# Designing a nanobody against a DUF86 domain-containing protein

Target, a DUF86 domain-containing protein: MSKRDWRLFLIDMLESIEKIESYISGVSRDGFLKDEKTKDAVVRNLEIIGEAANQIPEENRKRYNDVPWTQIVGLRNRLIHGYFVVDYEIVWNVISGELSDLKIRIKKILEREGL

Starting nanobody, numbered sequentially rather than by an antibody scheme: DVQLVESGGGLVHPGGSLRLSCAASGRTFFLGPMGWFRQAPGKDREFVAAILLLDGDTYYADSVQGRFTISRDNDKNSVYLQMNSLKPEDTAVYYCAARWSDRPLTDPDNYDYWGRGTQVTVSS

Predicted complex (target, then binder):
Amino acid sequence: MSKRDWRLFLIDMLESIEKIESYISGVSRDGFLKDEKTKDAVVRNLEIIGEAANQIPEENRKRYNDVPWTQIVGLRNRLIHGYFVVDYEIVWNVISGELSDLKIRIKKILEREGL
Amino acid sequence: DVQLVESGGGLVHPGGSLRLSCAASGRTFFLGPMGWFRQAPGKDREFVAAILLLDGDTYYADSVQGRFTISRDNDKNSVYLQMNSLKPEDTAVYYCAARWSDRPLTDPDNYDYWGRGTQVTVSS
């Protein structure tokens, strides 16, 4: 198995998390919900995070199952469907309240895997 | 600090209905599941239902499938358990539980946060 190849997907996730954090820095919930440009930028980076997570082999996701891979991949699937209406209040709760925990967990995986 | 607070328990006749509520505070769990377990006297804590808050997918123990409905309230970080067609066998303390992980849903050892429980009694 190419252990090093799948670690590049973790780096992609970190980069997109950091972009989202930058985009919402100093932004209120109400400000986010009214800002179509920031909403579009956030959704794009959530799609990247979800696609990168989807590319990580199942055996590696199972090894690090303290990360909620299933919901991360499911977020990408919801955002890709043309008929799904995105609930931006849920998006706000994820990006403002839960992404920092994901970043910490991804960094710990990279440390354990030699990066 | 994370807290889960249950409400809505009580005494009901067989065939009746109750609605349990669980309010989470201190963090959100949209990327992880929230759910319900129950414990009858002298028995182990058993899985009842769970919901994945982000996409709304639901899971039920076989013993409650078709009678219980788990749902969510995005604005209040709350989950609900609508319990219909209640039977004496449903008598238990019901616990709200939450975790932020991909660990198996039905094992209580995989849940990091627990409420204090609310008593549900189904009797004549």
């Amino acid at each position: 198995m190419s252990k090093r190849d799948w670690r590049l997907f973790l780096i992609d996730m970190l980069e997109s998390i950091e972009k989202i954090e930058s985009y919402i820095s100093g932004v209120s919930r109400d400000g986010f919900l009214k800002d179509e440009k920031t909403k579009d930028a956030v959704v794009r980076n959530l799609e990247i995070i979800g696609e990168a997570a989807n590319q990580i082999p199942e055996e590696n996701r199972k090894r690090y199952n303290d990360v909620p891979w299933t919901q991360i991949v499911g977020l990408r699937n919801r955002l890709i469907h043309g008929y799904f209406v995105v609930d931006y209040e849920i998006v706000w709760n994820v990006i403002s309240g839960e992404l920092s925990d994901l970043k910490i967990r991804i960094k710990k995986i990279l440390e354990r895997e030699g990066l | 600090d994370v807290q889960l607070v249950e409400s809505g328990g009580g005494l009901v006749h067989p065939g009746g209905s109750l609605r349990l509520s669980c309010a989470a505070s201190g963090r959100t769990f949209f990327l992880g599941p929230m759910g319900w377990f129950r414990q009858a006297p002298g028995k182990d804590r058993e899985f009842v239902a769970a919901i994945l808050l982000l996409d709304g997918d639901t899971y039920y123990a076989d013993s409650v499938q078709g009678r219980f409905t788990i749902s969510r309230d995005n604005d209040k970080n709350s989950v609900y358990l609508q319990m219909n067609s209640l039977k004496p066998e449903d008598t238990a303390v019901y616990y709200c539980a939450a975790r932020w992980s991909d660990r198996p849903l039905t094992d209580p050892d995989n849940y990091d946060y627990w409420g204090r429980g609310t008593q549900v009694t189904v009797s004549s």

All structures and binding changes here are computed predictions, not laboratory measurements.

## Contacts across the CDR loops

Problem: In round 1, where does the F30N/D102M variant stand relative to the starting nanobody?

Solution: Far behind in predicted binding, with no reliable pose. In CDR1, F30 packs against target I90 and N93, while D102 in CDR3 hydrogen-bonds to target W69 and T70. Asparagine offers less nonpolar surface and methionine lacks a carboxylate, so either could be responsible.

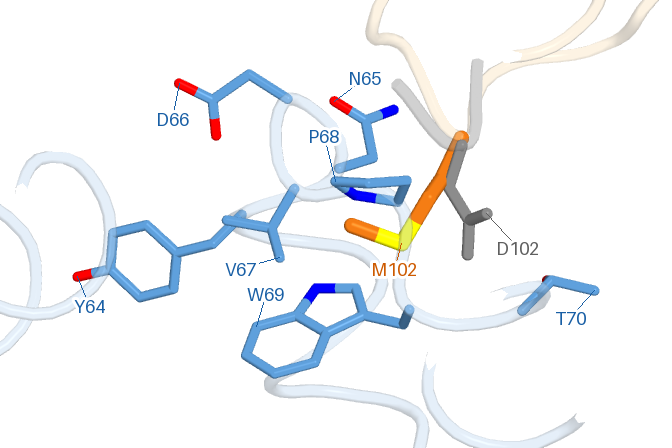
D102M overlaid on the earlier pose near target N65, W69 and T70, with the old side chain gray, the new orange and target residues blue. Here and below, any dashes link polar atoms that lie close in one sampled model; a bond that most other predictions lack is treated as absent in the text.

Problem: Does round 2's F30Q/W100I variant bind more or less tightly than the parent sequence, the best design so far?

Solution: Much less tightly, the prediction says, and its placement is uncertain. The W100 ring in CDR3 lies against target P68, E98, D101, L102 and R105. Shrinking it while making position 30 polar may weaken two patches at once.

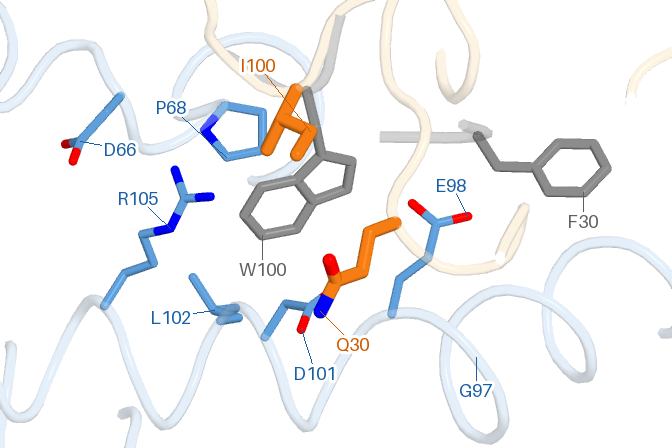
W100I and F30Q overlaid on the earlier pose near target P68, E98 and R105.

Problem: Is binding enhanced by round 3's CDR2 changes, L52F and G56N?

Solution: No, predicted binding is greatly diminished, and no dependable complex emerges. L52 rests on target Q71, and G56 has no lasting contact. A rigid ring may crowd Q71, or the loop may need glycine's flexibility.

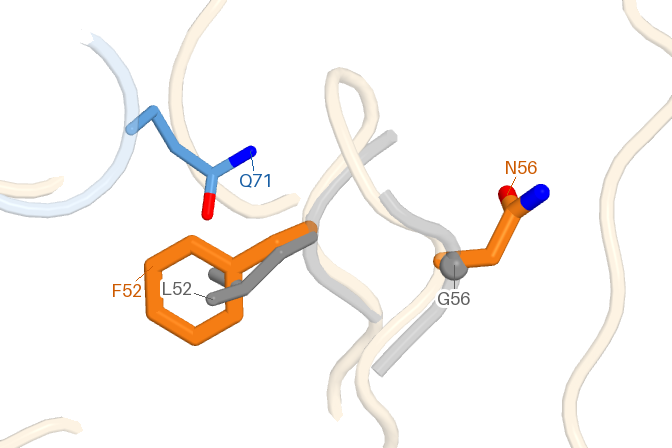
L52F and G56N overlaid on the earlier pose beside target Q71.

Problem: Is W100F alone, in round 4, a favourable change?

Solution: No, it is predicted to be strongly unfavourable, leaving the pose unresolved. Phenylalanine is smaller and cannot supply tryptophan's hydrogen bond to target E98, which may matter in this parent sequence.

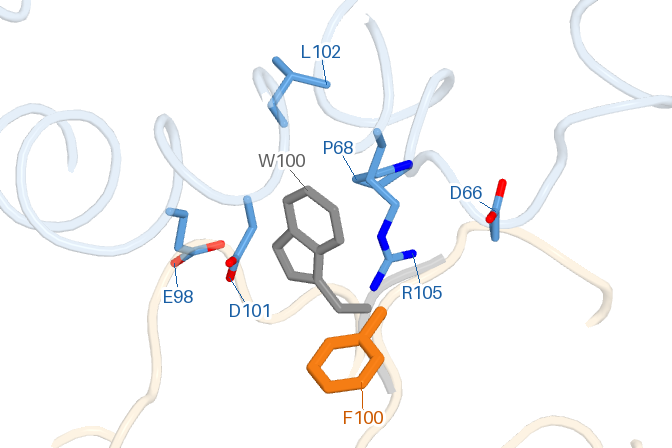
W100F overlaid on the earlier pose near target P68, E98 and L102.

## CDR1 and the target's helical face

Problem: Is round 5's F29Y/L31E version a better binder than the parent sequence?

Solution: No, it is modelled as far poorer, without a trustworthy pose. In CDR1, F29 only grazes target E98, but L31 sits among target P68, Q71, V94 and E98. Glutamate there would plausibly sacrifice hydrophobic packing and repel E98.

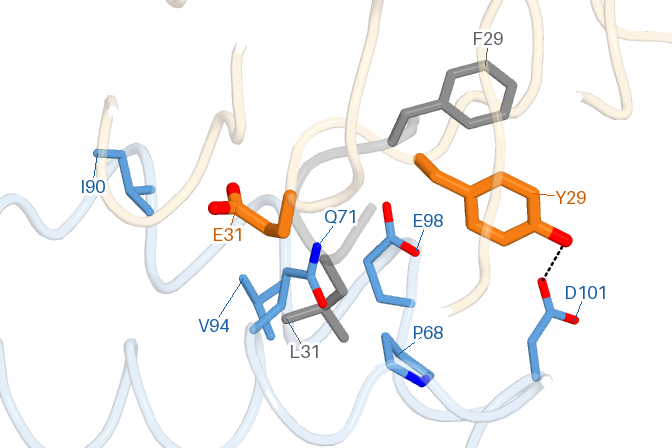
L31E and F29Y with target Q71, V94 and E98.

Problem: Where does round 6's F30I variant stand?

Solution: Far ahead in predicted binding, so it becomes the parent sequence. Isoleucine keeps the contact with target I90 and the backbone hydrogen bond to E98, and trades packing on N93 for V94 and E98. A compact, branched hydrophobe seems to fit this helix better than a flat ring. Binder K76 also reaches target I90, while binder L31 stops packing on E98.

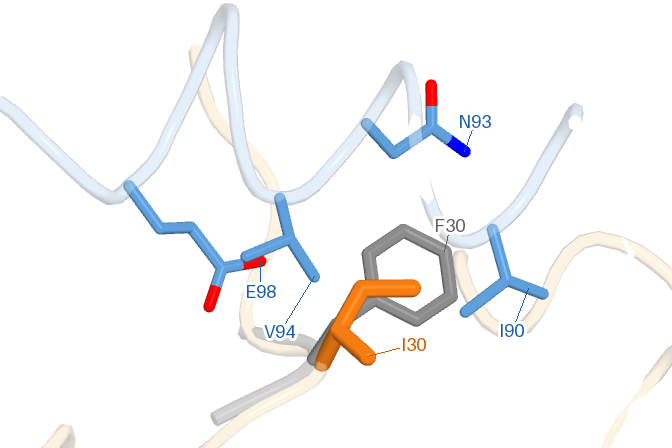
F30I with target I90, N93, V94 and E98.

## CDR3 and the flanking CDR1 contacts

Problem: With P33Q and W100F in round 7, does the nanobody bind more or less tightly?

Solution: More tightly in the prediction, and both changes carry forward. F100 retains tryptophan's packing partners but loses the hydrogen bond to target E98. In CDR1, Q33 brushes target Q71, where proline had no stable contact. Binder L31 exchanges target P68 for L75, and binder L54 gains target G74 but loses a backbone hydrogen bond to R78. Given round 4, the effect of W100F apparently depends on I30, Q33 or both.

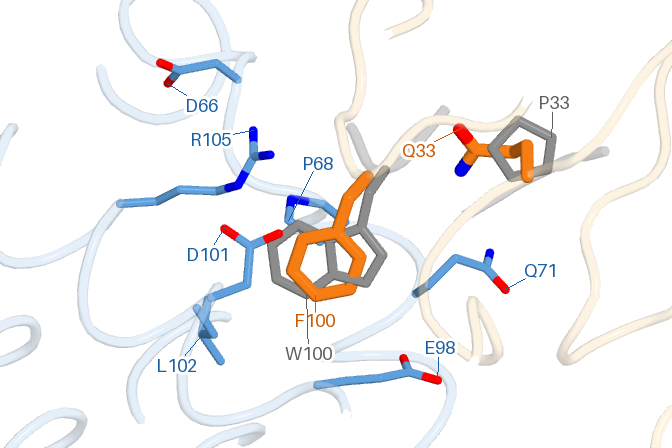
W100F and P33Q with target P68, Q71, E98 and R105.

Problem: Does D102G enhance binding in round 8?

Solution: No, computed binding is sharply diminished. Aspartate packs against target N65, P68, W69 and T70, and hydrogen-bonds to T70 and the backbone of W69 and T70. Glycine keeps only a backbone bond to N65, and binder S101 loses target D66. The carboxylate probably caps the start of this helix, where backbone NH groups need partners.

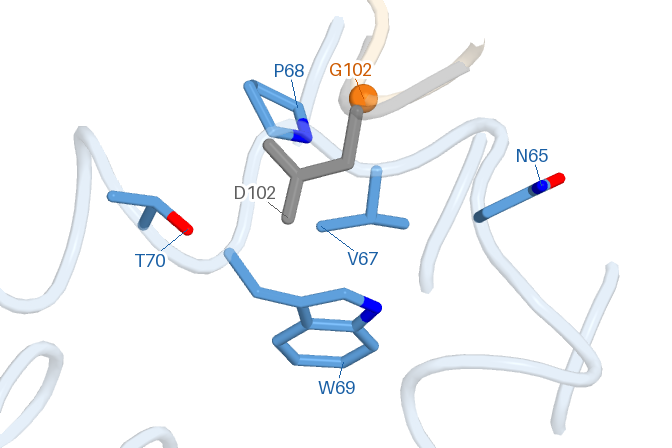
D102G with target N65, P68, W69 and T70.

Problem: Are round 9's CDR1 changes, R27K and L31D, favourable?

Solution: No, they are predicted to be very unfavourable, with no settled pose. R27 forms a salt bridge with target D101, and L31 now contacts target Q71, I72, L75 and V94. Lysine preserves the charge, so aspartate in a largely nonpolar site is the likelier, though unproven, cause.

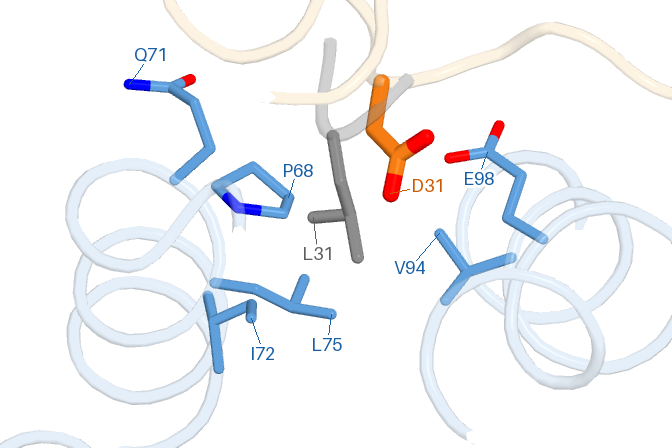
L31D overlaid on the earlier pose near target I72, L75 and V94.

Problem: Do the CDR3 changes S101K and R103Y make a better binder in round 10?

Solution: No, a much poorer one is expected. K101 still touches target D66, but forms no salt bridge. Y103 packs on target N65 without arginine's backbone hydrogen bond to it. Binder R27 also approaches the like-charged target R105, and binder T28 loses target N93, suggesting a disturbance beyond CDR3.

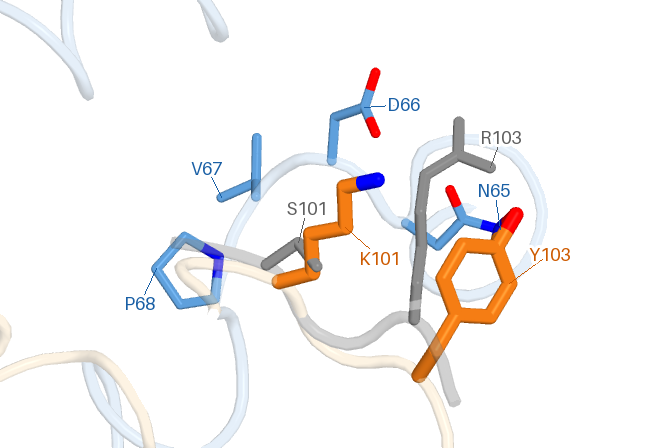
S101K and R103Y with target N65 and D66.

## Around target E98 and Q71

Problem: Where do the CDR1 changes R27G and T28V leave the design in round 11?

Solution: Far behind the parent sequence in predicted binding. Glycine gives up the salt bridge to target D101 and merely skims G97. Valine packs on target N93, G97 and E98 but lacks threonine's hydrogen bond to E98. Extra packing apparently cannot replace the polar links to this acidic patch.

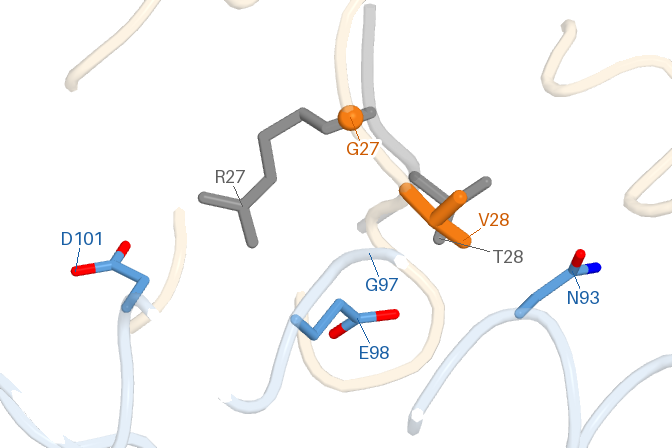
T28V and R27G with target N93, G97, E98 and D101.

Problem: Does round 12's L52K/F100I variant bind more or less tightly?

Solution: More tightly, as modelled, making it the new parent sequence. In CDR2, lysine's long chain packs on target Q71, which leucine was by now hardly reaching. I100 keeps target P68 and E98 but releases D101, L102 and R105. The contacts do not readily explain the gain, and neither change is tested alone.

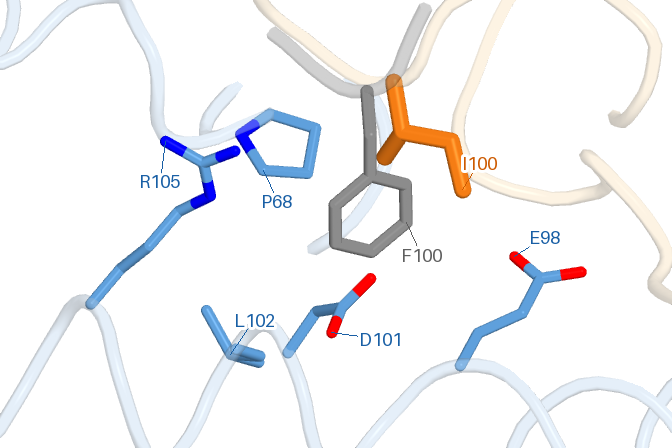
F100I with target P68, E98, D101, L102 and R105.

Problem: Is binding enhanced by T28D and S101V in round 13?

Solution: No, it is predicted to fall steeply, and the pose becomes unreliable. Aspartate replaces a hydrogen-bond donor to target E98 with a charge likely to repel it. Valine puts a branched hydrophobe where serine meets the acidic target D66.

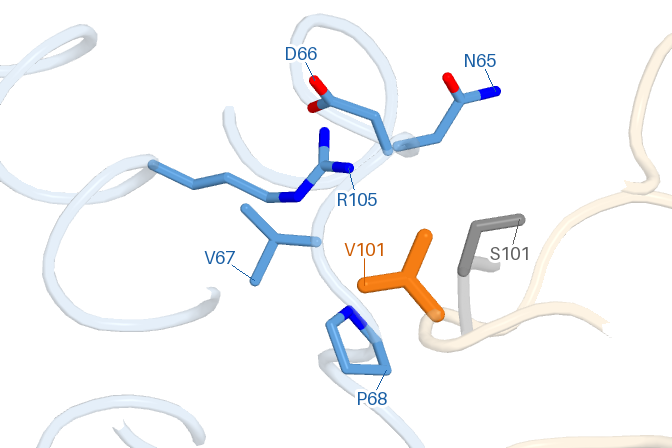
S101V overlaid on the earlier pose near target N65 and D66.

Problem: Is round 14's pairing of R27K and L31S favourable?

Solution: No, it is computed to be highly unfavourable, with no convincing placement. Serine is probably too small and polar to reproduce leucine's packing on target Q71 and V94. However, R27K recurs from round 9, so a weakened salt bridge to target D101 could contribute to both results.

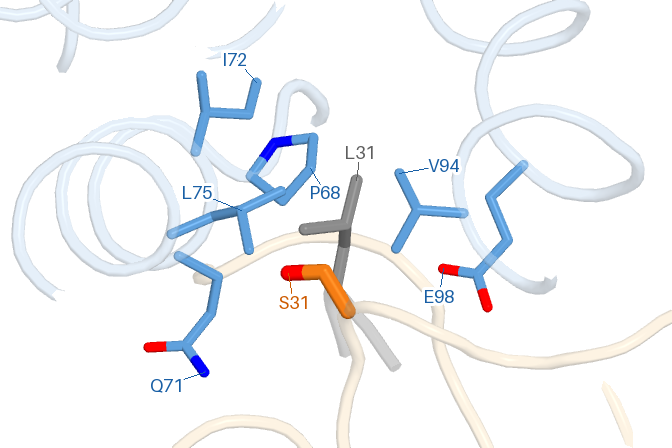
L31S overlaid on the earlier pose near target Q71, V94 and E98.

## The target stretch from N65 to R78

Problem: Is round 15's L31V/L54F version a better binder?

Solution: No, it is predicted to be far poorer, and its position is undetermined. Both changes stay hydrophobic, which points to shape. Valine may fall short of target Q71 and V94, while phenylalanine may crowd target G74, L75 and R78, where L54 of CDR2 rests.

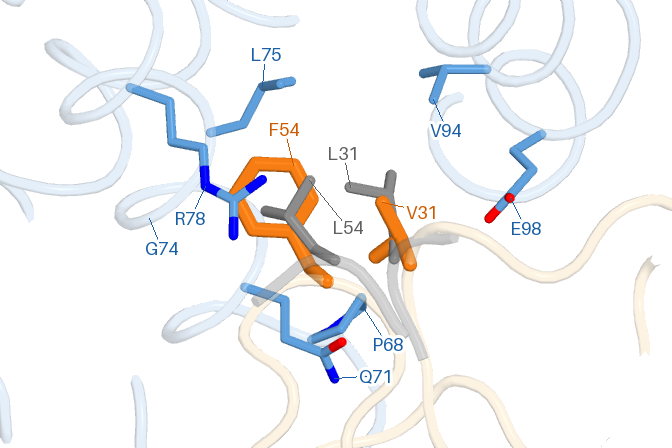
L54F and L31V with target Q71, G74, L75, R78 and V94.

Problem: Where does round 16's L54I/D102N variant stand?

Solution: Far behind in computed binding. I54 swaps target G74 for Q71 and adds a backbone hydrogen bond to R78. N102 still bonds to target N65 and T70 but loses the bonds to the W69 and T70 backbone, consistent with a need for aspartate. Binder R103 gains a salt bridge to target D66, but binder R27, I30 and L31 lose target D101, I90 and Q71, respectively.

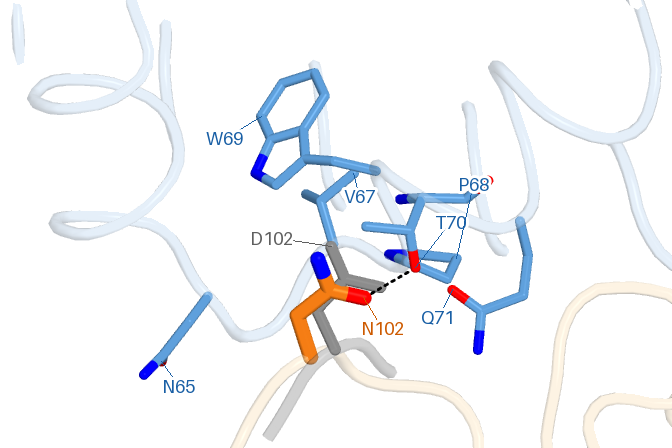
D102N with target N65, P68, W69 and T70.

Problem: With G32P and S101D in round 17, is binding tighter or weaker?

Solution: Much weaker by prediction, and no credible pose is found. G32 only just meets target Q71, but proline could distort CDR1 beside L31. Aspartate at binder position 101 would face target D66, inviting repulsion.

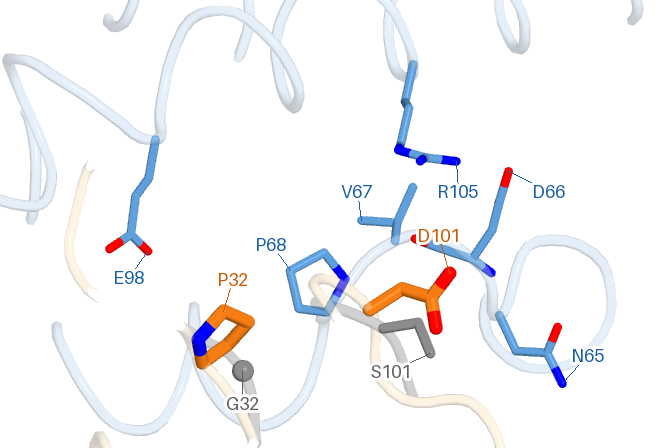
S101D and G32P overlaid on the earlier pose near target D66 and E98.

## What the target wants from a binder

The best design comes from round 12 and differs from the start by F30I, P33Q, L52K and W100I. Its interface is confidently modelled, and its predicted binding is far better.

Final sequence: DVQLVESGGGLVHPGGSLRLSCAASGRTFILGQMGWFRQAPGKDREFVAAIKLLDGDTYYADSVQGRFTISRDNDKNSVYLQMNSLKPEDTAVYYCAARISDRPLTDPDNYDYWGRGTQVTVSS

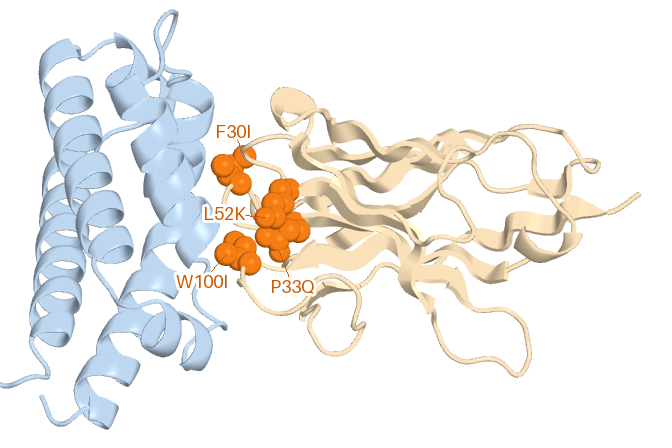
The final complex, with the target pale blue, the binder pale orange and side chains that differ from the start as orange spheres.

In CDR1, the predictions favor isoleucine at 30 against target I90 and V94, and leucine at 31 against target Q71 and V94. Binder R27 and T28 supply a positive charge and a hydroxyl for target D101 and E98, and the backbone of binder residues 29 to 31 also bonds to E98. In CDR2, K52 and L54 cover the target helix from Q71 to R78.

In CDR3, the predictions favor aspartate at 102 for the backbone of target W69 and T70, flanked by a small S101 and by R103 near target N65 and D66. Position 100 accepts a smaller hydrophobe against target P68 and E98, depending on the surrounding sequence.

They argue against removing the carboxylate at binder 102, placing polar residues at 30 or 31, and adding acids beside target E98 or D66. Most of these preferences are inferred from paired changes, and only F30I, D102G and the initial W100F are tested alone.